Mutating a nanobody against the immunity protein Imm1

The surface covered on Imm1, an immunity protein from Steroidobacter agaridevorans, is made of helices and their neighbouring loops, with acidic side chains lying beside a hydrophobic patch. The binder, a nanobody, meets it with its three CDR loops and part of its framework.

Target sequence: MNELRALVYTDESLRPLASLESLNNLLREAAAEAQAAGRLNIITLYGPDDDHLLLVVGSDETVMGFNHGHGGPPYYASKGVVDDDDPVLTAYVGLAHHTEFPRRWVIPMAVGEMAAAEFLATGRRPASIPWEEV

Starting nanobody: DVQLVESGGGLVQPGGSLRLSCAASESLRRIKAVAWYRQGPGEQRELVAVITSGGTILYADSVKGRFTISRDNAKNMVYLLMSNLRPEDTAVYYCNRSSIGPWGQGTQVTVSS

The two are predicted to dock like this:
């Protein structure tokens, strides 16, 4: 089990995550906060060498991003199934900024939950989901 | 709104098997993912297995090789076949689309000698 650090943009807190229990608590709390605000929010999990996993919280859908800590390409996005004509999924960073994600990156939240647990366990880009290099 | 209702729990000896059922109130084809979660005594709810409409199946490491998730679109059912059960598998099991509520009543699985 790796020690991650979670950035919750709504209060800019950086919270240590060292167990599956703390990860599940964070995900539950972040999703509840997003739902109370009537929106989807983005959180970022930082692992070893500042490799990091971005995820959308607040609904039964998510988008995941993975970047290496060195800050350059390649960049990765979760690879969904294009079965929805709606072109984007909108999520927020803090109170004012939003990001629109293409629907081809959208995956079920339960799949994202499993991938986040894998990142905690391995510290590496989750292998349990397909990725698109972007 | 989609309702997912759990059933099939019971008392079983270690090493035994049990199949849980998750009944969907609408066509399972329109539900992109169904997952099983469990909550043991004094523990938080944890994700156990996921099956998607596209056929993707994922398991938590703690149950890999022992649990099998499946779906039957004609019956609008998702199943969790639990084999080689251990006392630590004792929990209330829930099915849902994600960890975001609301939650049903769940179904109790108790593994004890």
């Amino acid at each position: 089990m790796n020690e991650l650090r979670a950035l919750v943009y709504t209060d800019e807190s950086l919270r240590p995550l060292a167990s599956l229990e703390s990860l599940n608590n964070l995900l539950r709390e972040a999703a509840a906060e997003a739902q109370a605000a009537g929106r989807l929010n983005i959180i970022t999990l930082y692992g070893p060498d500042d490799d990091h996993l971005l995820l959308v919280v607040g609904s039964d859908e998510t988008v995941m991003g993975f970047n290496h800590g060195h800050g350059g390409p390649p960049y990765y996005a979760s690879k969904g199934v294009v079965d929805d004509d709606d072109p984007v999924l909108t999520a927020y960073v803090g109170l004012a900024h939003h990001t629109e994600f293409p629907r081809r990156w959208v995956i079920p939240m339960a799949v994202g939950e499993m991938a986040a647990a894998e990142f905690l366990a391995t510290g590496r880009r989750p292998a349990s989901i397909p990725w698109e290099e972007v | 709104d989609v309702q997912l209702v759990e059933s099939g729990g019971g008392l079983v000896q270690p090493g035994g098997s049990l199949r849980l059922s998750c009944a969907a109130s609408e066509s399972l084809r329109r539900i992109k993912a169904v997952a099983w979660y469990r909550q043991g005594p004094g523990e938080q709810r944890e994700l156990v297995a996921v099956i998607t409409s596209g056929g993707t199946i994922l398991y938590a490491d703690s149950v890999k090789g022992r649990f099998t998730i499946s779906r039957d679109n004609a019956k609008n059912m998702v199943y969790l076949l639990m084999s080689n059960l251990r006392p630590e598998d004792t929990a209330v099991y829930y099915c849902n689309r994600s960890s975001i509520g609301p939650w049903g009543q769940g179904t109790q699985v108790t593994v004890s000698s």

Residues are numbered sequentially along each chain, not by an antibody scheme. Every structure and binding outcome here is a computational prediction, not a measurement. Each mutant is built on and compared with the working design, the best one so far.

1. The binder's serine 99, in CDR3, goes to arginine. The serine hydrogen-bonds to the target's Glu113. Predicted affinity improves, and this mutant becomes the working design. Arg99 forms a salt bridge with Glu113, lies along the target's Asn24, Leu27 and Arg28, and hydrogen-bonds to Asn24. Its length and charged tip probably let it link helices that serine cannot span.

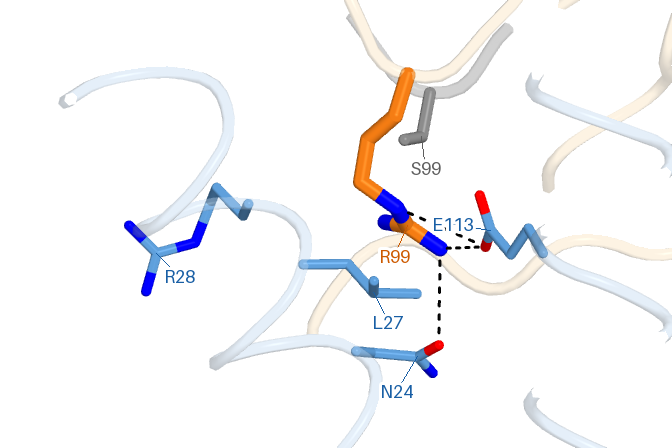
Serine 99 to arginine beside target Asn24, Leu27, Arg28 and Glu113, with the old side chain gray, the new one orange and target residues blue. Here and below, any dashes link polar atoms that lie close in one sampled model; the description keeps to bonds found in a majority of the models.

2. This mutant changes alanine 35 to threonine in CDR1 and isoleucine 100 to tyrosine in CDR3. The alanine only grazes the target's Ala110, while the isoleucine rests against its Ala31, Gln35, Gly58 and Ser59. Modelled engagement falls sharply, and the pair is dropped. No reliable binding pose emerges. Both side chains grow, so crowding at either site is plausible.

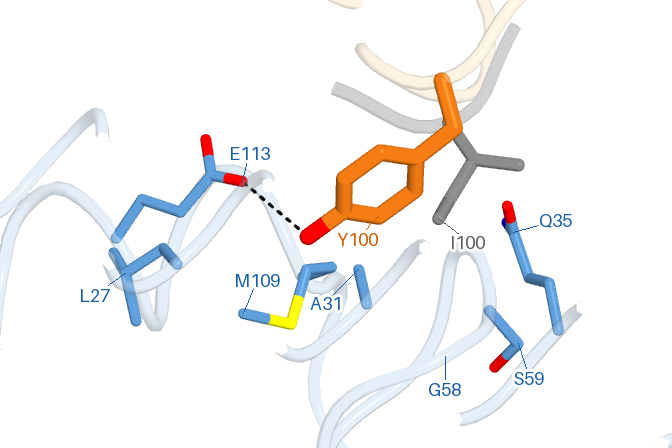
Isoleucine 100 to tyrosine among target Ala31, Gln35, Gly58 and Ser59.

3. In CDR3, arginine 97 goes to lysine and isoleucine 100 to asparagine. Arg97 forms a salt bridge with the target's Asp60, and Ile100 sits by its Ala31, Gln35, Gly58 and Ser59. The computed result is a comparable binder, so the working design stays. Lysine keeps the salt bridge, while asparagine hydrogen-bonds with the target's Gln35 and the backbone of Ser59. These polar contacts may make up for lost hydrophobic packing.

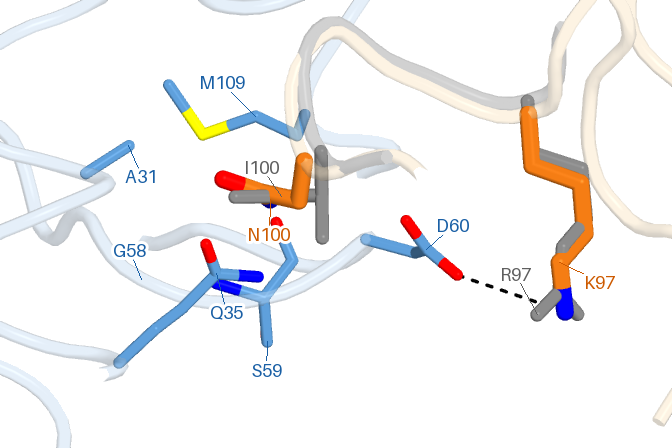
Arginine 97 to lysine and isoleucine 100 to asparagine, with target Gln35, Ser59 and Asp60.

4. Here arginine 97 goes to isoleucine and serine 98 to aspartate. Both original residues engage the target's Asp60, by a salt bridge and a hydrogen bond respectively, and the serine also touches its Met109. The mutations are expected to lower affinity greatly and are not kept. The complex cannot be modelled with confidence. Removing a positive charge and adding a negative one beside Asp60 probably creates repulsion, though the two effects cannot be separated.

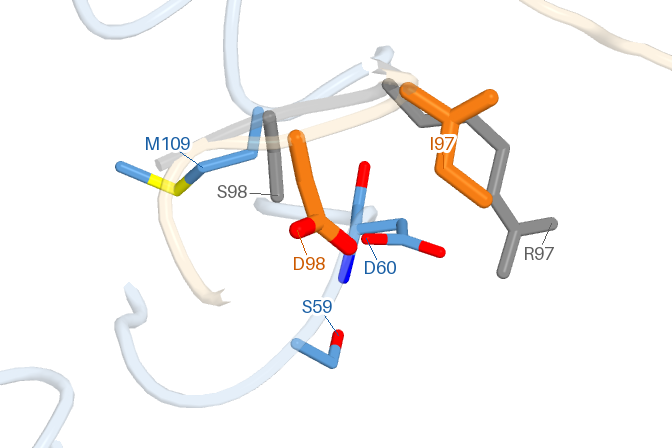
Arginine 97 to isoleucine and serine 98 to aspartate, laid onto the earlier pose near target Ser59, Asp60 and Met109.

5. Leucine 58 to histidine, in CDR2, is combined with serine 98 to valine. The leucine lies against the target's Val111, Met114 and Ser128, and the serine contacts its Asp60 and Met109. With these changes, the binder is predicted to bind far less avidly, and both are discarded. No dependable pose is found. Histidine brings polarity to a largely hydrophobic patch and valine lacks serine's hydroxyl, so either could be responsible.

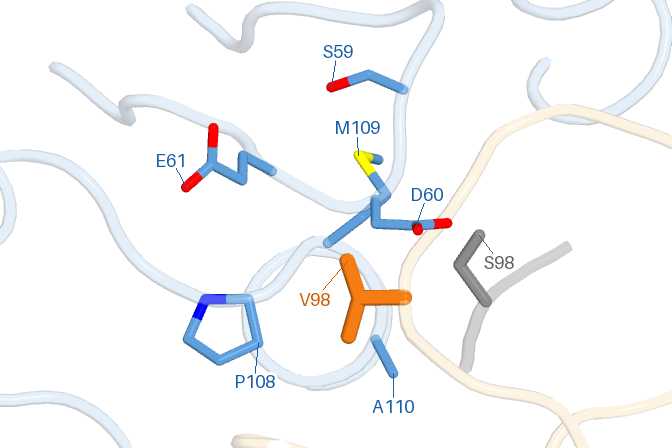
Serine 98 to valine, laid onto the earlier pose near target Ser59, Asp60 and Met109.

6. Leucine 58 goes to tyrosine and isoleucine 100 to valine. The leucine covers the target's Val111, Met114 and Ser128, and the isoleucine meets its Ala31, Gln35, Gly58 and Ser59. Predicted affinity is much reduced, and the working design stands. Tyr58 retains Val111 and Met114 and reaches the target's Pro108, but Val100 makes no lasting contact. The binder's Val50 also loses Val111 and Met114, and its Ser98 loses the hydrogen bond to Asp60. The ring may displace its neighbours, or valine may be too short.

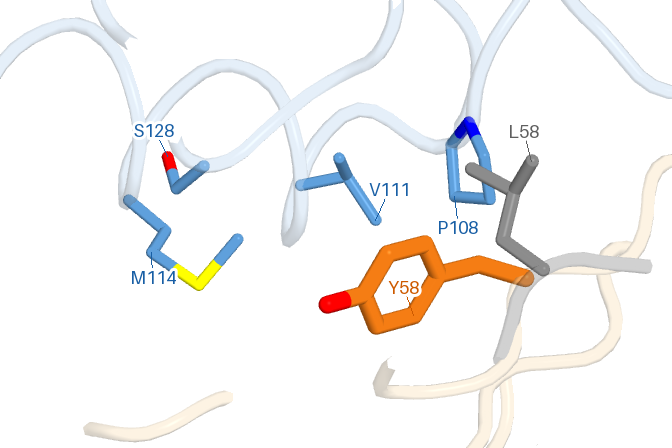
Leucine 58 to tyrosine by target Pro108, Val111 and Met114, with the old binder laid onto the new pose.

7. The binder's threonine 52, in CDR2, goes to isoleucine. The threonine only brushes the target's Pro108 and Val111. Modelled engagement is far poorer, and threonine is retained. Isoleucine makes the same faint contacts, while the binder's Lys32 now sits near the like-charged Arg103 of the target. That repulsion may contribute, but the contacts do not clearly explain so large a loss.

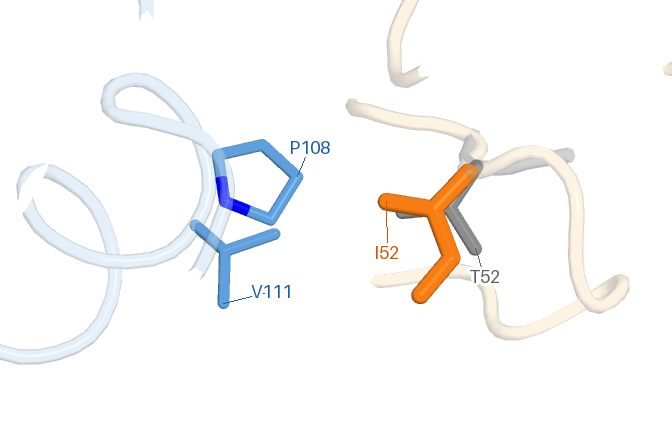
Threonine 52 to isoleucine near target Pro108 and Val111.

8. This mutant pairs valine 50 to isoleucine, in CDR2, with isoleucine 100 to threonine. Val50 sits on the target's Ala110, Val111 and Met114, and Ile100 on its Ala31, Gln35, Gly58 and Ser59. The computed result is a much weaker binder, which is set aside. Ile50 keeps the same partners, but Thr100 holds only Ala31, and the binder's Arg99 slips off the target's Leu27 and Arg28. This suggests a loosened CDR3, which either mutation could cause.

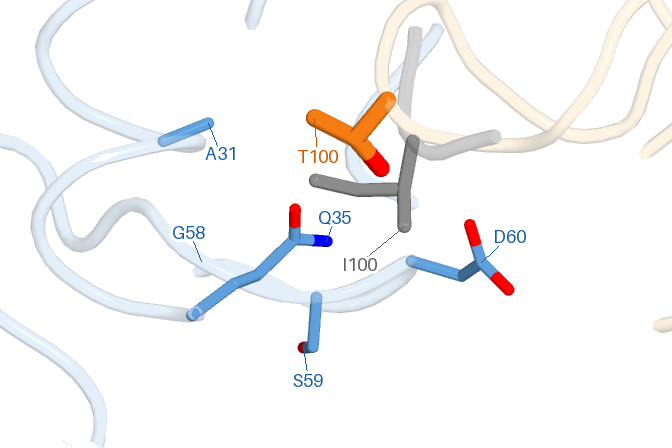
Isoleucine 100 to threonine among target Ala31, Gln35, Gly58 and Ser59.

9. The binder's arginine 99 goes to tyrosine. The arginine runs along the target's Asn24, Leu27 and Arg28 and pairs with its Glu113. The mutation is expected to cut affinity severely and is not carried forward. The binder has no convincing placement. A rigid, neutral ring cannot form the salt bridge and may fit poorly where a flexible chain lay.

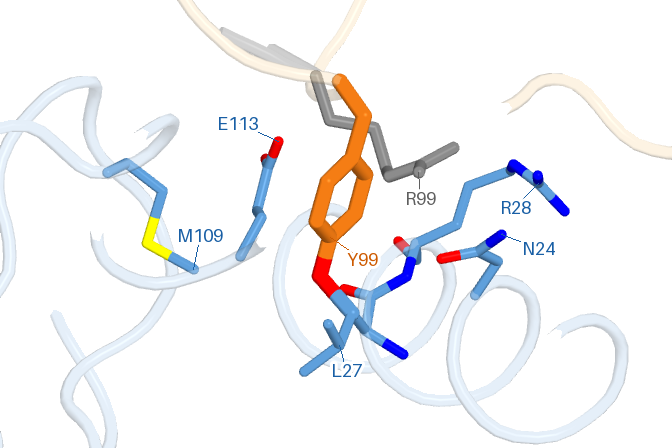
Arginine 99 to tyrosine beside target Asn24, Leu27, Arg28 and Glu113.

10. Lysine 32 to leucine, in CDR1, comes with glycine 101 to glutamate, in CDR3. The lysine forms a salt bridge with the target's Glu61, and the glycine has no stable partner. With both changes, the binder is predicted to bind more avidly, and this becomes the working design. Leu32 settles against the target's Glu61 and Pro108, and Glu101 gains a backbone hydrogen bond with its Gln35. The binder's Ser98 trades its hydrogen bond to Asp60 for one to the backbone of the target's Ser59, and Leu58 leaves the target's Ser128. The gain could come from either mutation or both.

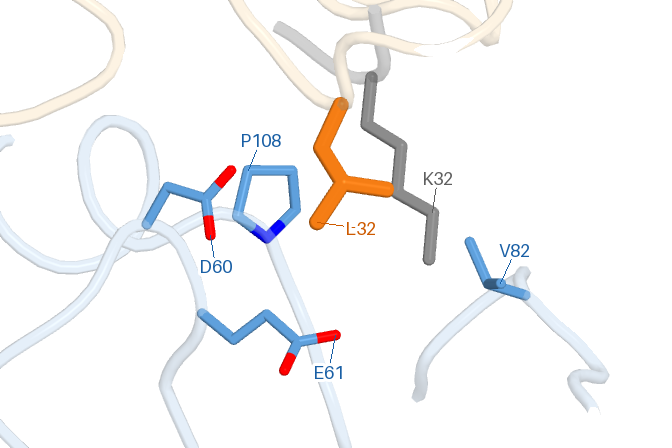
Lysine 32 to leucine near target Asp60, Glu61 and Pro108.

11. The binder's tyrosine 59, in CDR2, goes to glutamine. The tyrosine makes only glancing contact with the target's Met114. Predicted affinity is essentially unchanged, and the working design stays. Glutamine touches Met114 just as lightly, suggesting that this position contributes little.

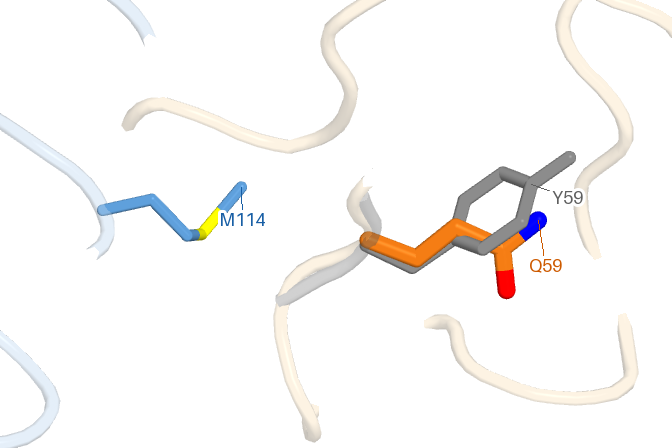
Tyrosine 59 to glutamine near target Met114.

12. Leucine 58 goes to isoleucine and serine 98 to arginine. The leucine rests on the target's Val111 and Met114, while the serine touches its Met109 and bonds to the backbone of its Ser59. Modelled engagement drops steeply, and neither mutation is kept. No trustworthy pose results. Although its charge suits the acidic surroundings, arginine may be too large here, and isoleucine's different branching could also matter.

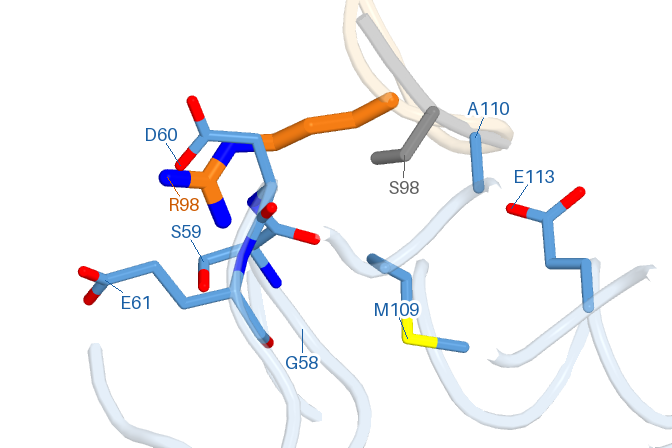
Serine 98 to arginine, laid onto the earlier pose near target Ser59, Asp60 and Met109.

13. The binder's leucine 58, which contacts the target's Val111 and Met114, goes to tryptophan. The computed result is a far weaker binder, so leucine remains. Tryptophan touches the same residues, and the only contact lost is between the framework's Gln44 and the target's Glu21. That hardly accounts for the drop, although the bulky ring may sit awkwardly on this patch.

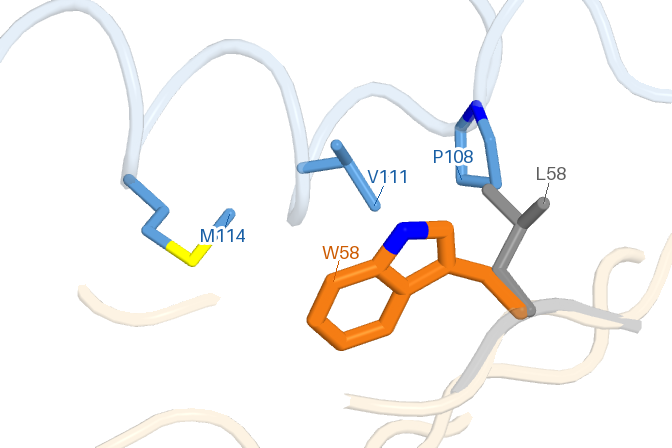
Leucine 58 to tryptophan by target Pro108, Val111 and Met114, with the old binder laid onto the new pose.

14. The binder's leucine 32, lying against the target's Glu61 and Pro108, goes to valine. This is expected to leave affinity about the same, and the working design is unchanged. Valine keeps Pro108 and touches the target's Asp60 in place of Glu61, so a smaller hydrophobic side chain seems adequate.

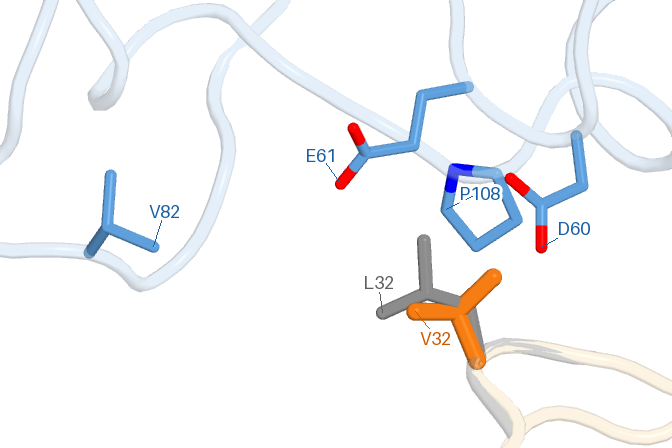
Leucine 32 to valine near target Asp60, Glu61 and Pro108.

15. Leucine 32 goes to histidine, again replacing the side chain that meets the target's Glu61 and Pro108. The binder is predicted to bind much as before, and leucine stays. Histidine scarcely reaches Pro108, which suggests that close packing here is dispensable. The gain in mutant 10 may therefore owe more to removing lysine or introducing Glu101.

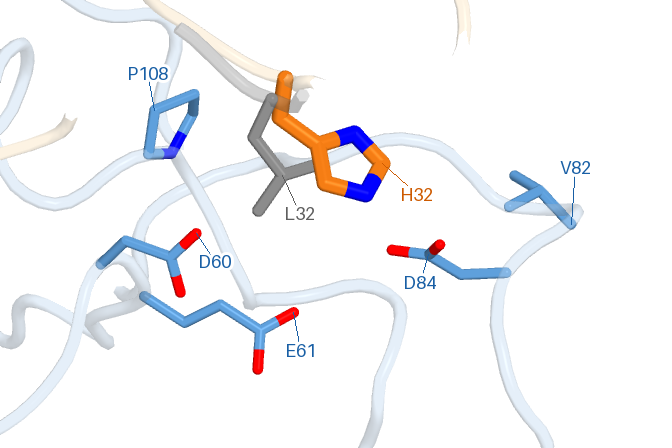
Leucine 32 to histidine near target Asp60, Glu61 and Pro108.

16. Alanine 33 to arginine, in CDR1, is paired with arginine 99 to lysine. The alanine sits against the target's Pro108, and Arg99 links its Asn24, Leu27 and Arg28 with Glu113. Predicted affinity falls greatly, and the pair is dropped. No pose can be assigned with confidence. Arginine may not fit in alanine's space, or lysine may lack the reach needed at 99; this mutant cannot tell them apart.

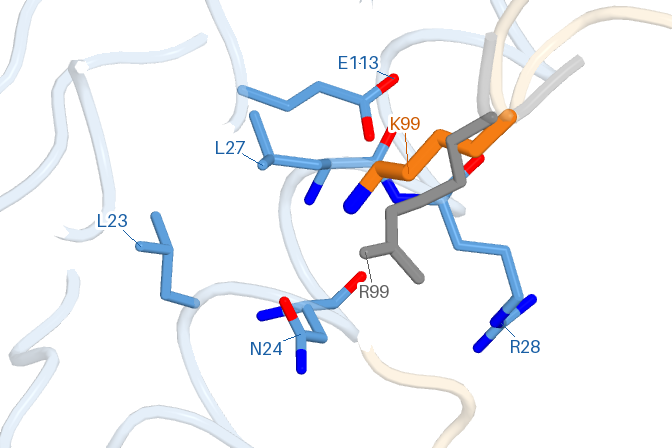
Arginine 99 to lysine, laid onto the earlier pose beside target Asn24, Leu27, Arg28 and Glu113.

17. The binder's arginine 99 goes to leucine. The arginine lies along the target's Asn24, Leu27 and Arg28, with a hydrogen bond to Asn24 and a salt bridge to Glu113. Modelled engagement is greatly reduced, and arginine is retained. Leucine touches the same residues and keeps a backbone hydrogen bond with Glu113, but the salt bridge and the Asn24 bond disappear. The framework's Tyr37 and Gln44 also lose contacts. Packing alone appears unable to replace arginine's charged tip.

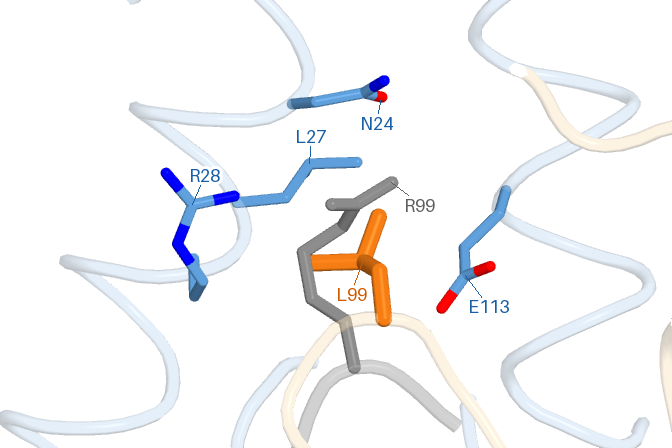
Arginine 99 to leucine beside target Asn24, Leu27, Arg28 and Glu113.

The best design overall is mutant 10, carrying serine 99 to arginine, lysine 32 to leucine and glycine 101 to glutamate. Its interface is confidently modelled, and it is predicted to bind far better than the starting nanobody.

Final nanobody: DVQLVESGGGLVQPGGSLRLSCAASESLRRILAVAWYRQGPGEQRELVAVITSGGTILYADSVKGRFTISRDNAKNMVYLLMSNLRPEDTAVYYCNRSRIEPWGQGTQVTVSS

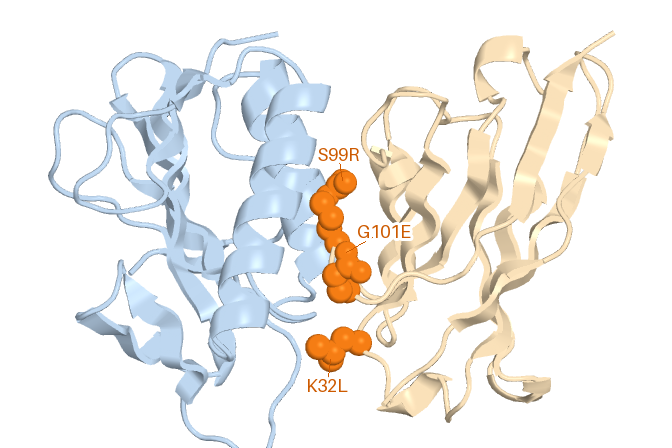
The final complex, with the target pale blue, the binder pale orange and side chains that differ from the start shown as orange spheres.

For this target, the predictions favor a CDR3 that complements its acidic residues. Arginine at binder position 99 is the clearest preference, pairing with the target's Glu113 while reaching Asn24, Leu27 and Arg28; tyrosine and leucine are poor substitutes. Facing the target's Asp60, they favor a positive residue at 97 and a small polar serine at 98, although these positions change only in paired mutants. With the same caveat, isoleucine or asparagine suits position 100, near the target's Gln35 and Ser59.

On the target's hydrophobic patch, from Pro108 to Met114, the predictions favor keeping the binder's modest aliphatic side chains: Ala33, Leu47, Val50 and Leu58. The framework's Tyr37 and Gln44 add hydrogen bonds to the target's helices. With Glu101 in place, binder position 32 accepts leucine, valine or histidine, and position 59 accepts glutamine. The predictions argue against tryptophan at 58, isoleucine at 52, and trading positive for negative charge beside the target's Asp60.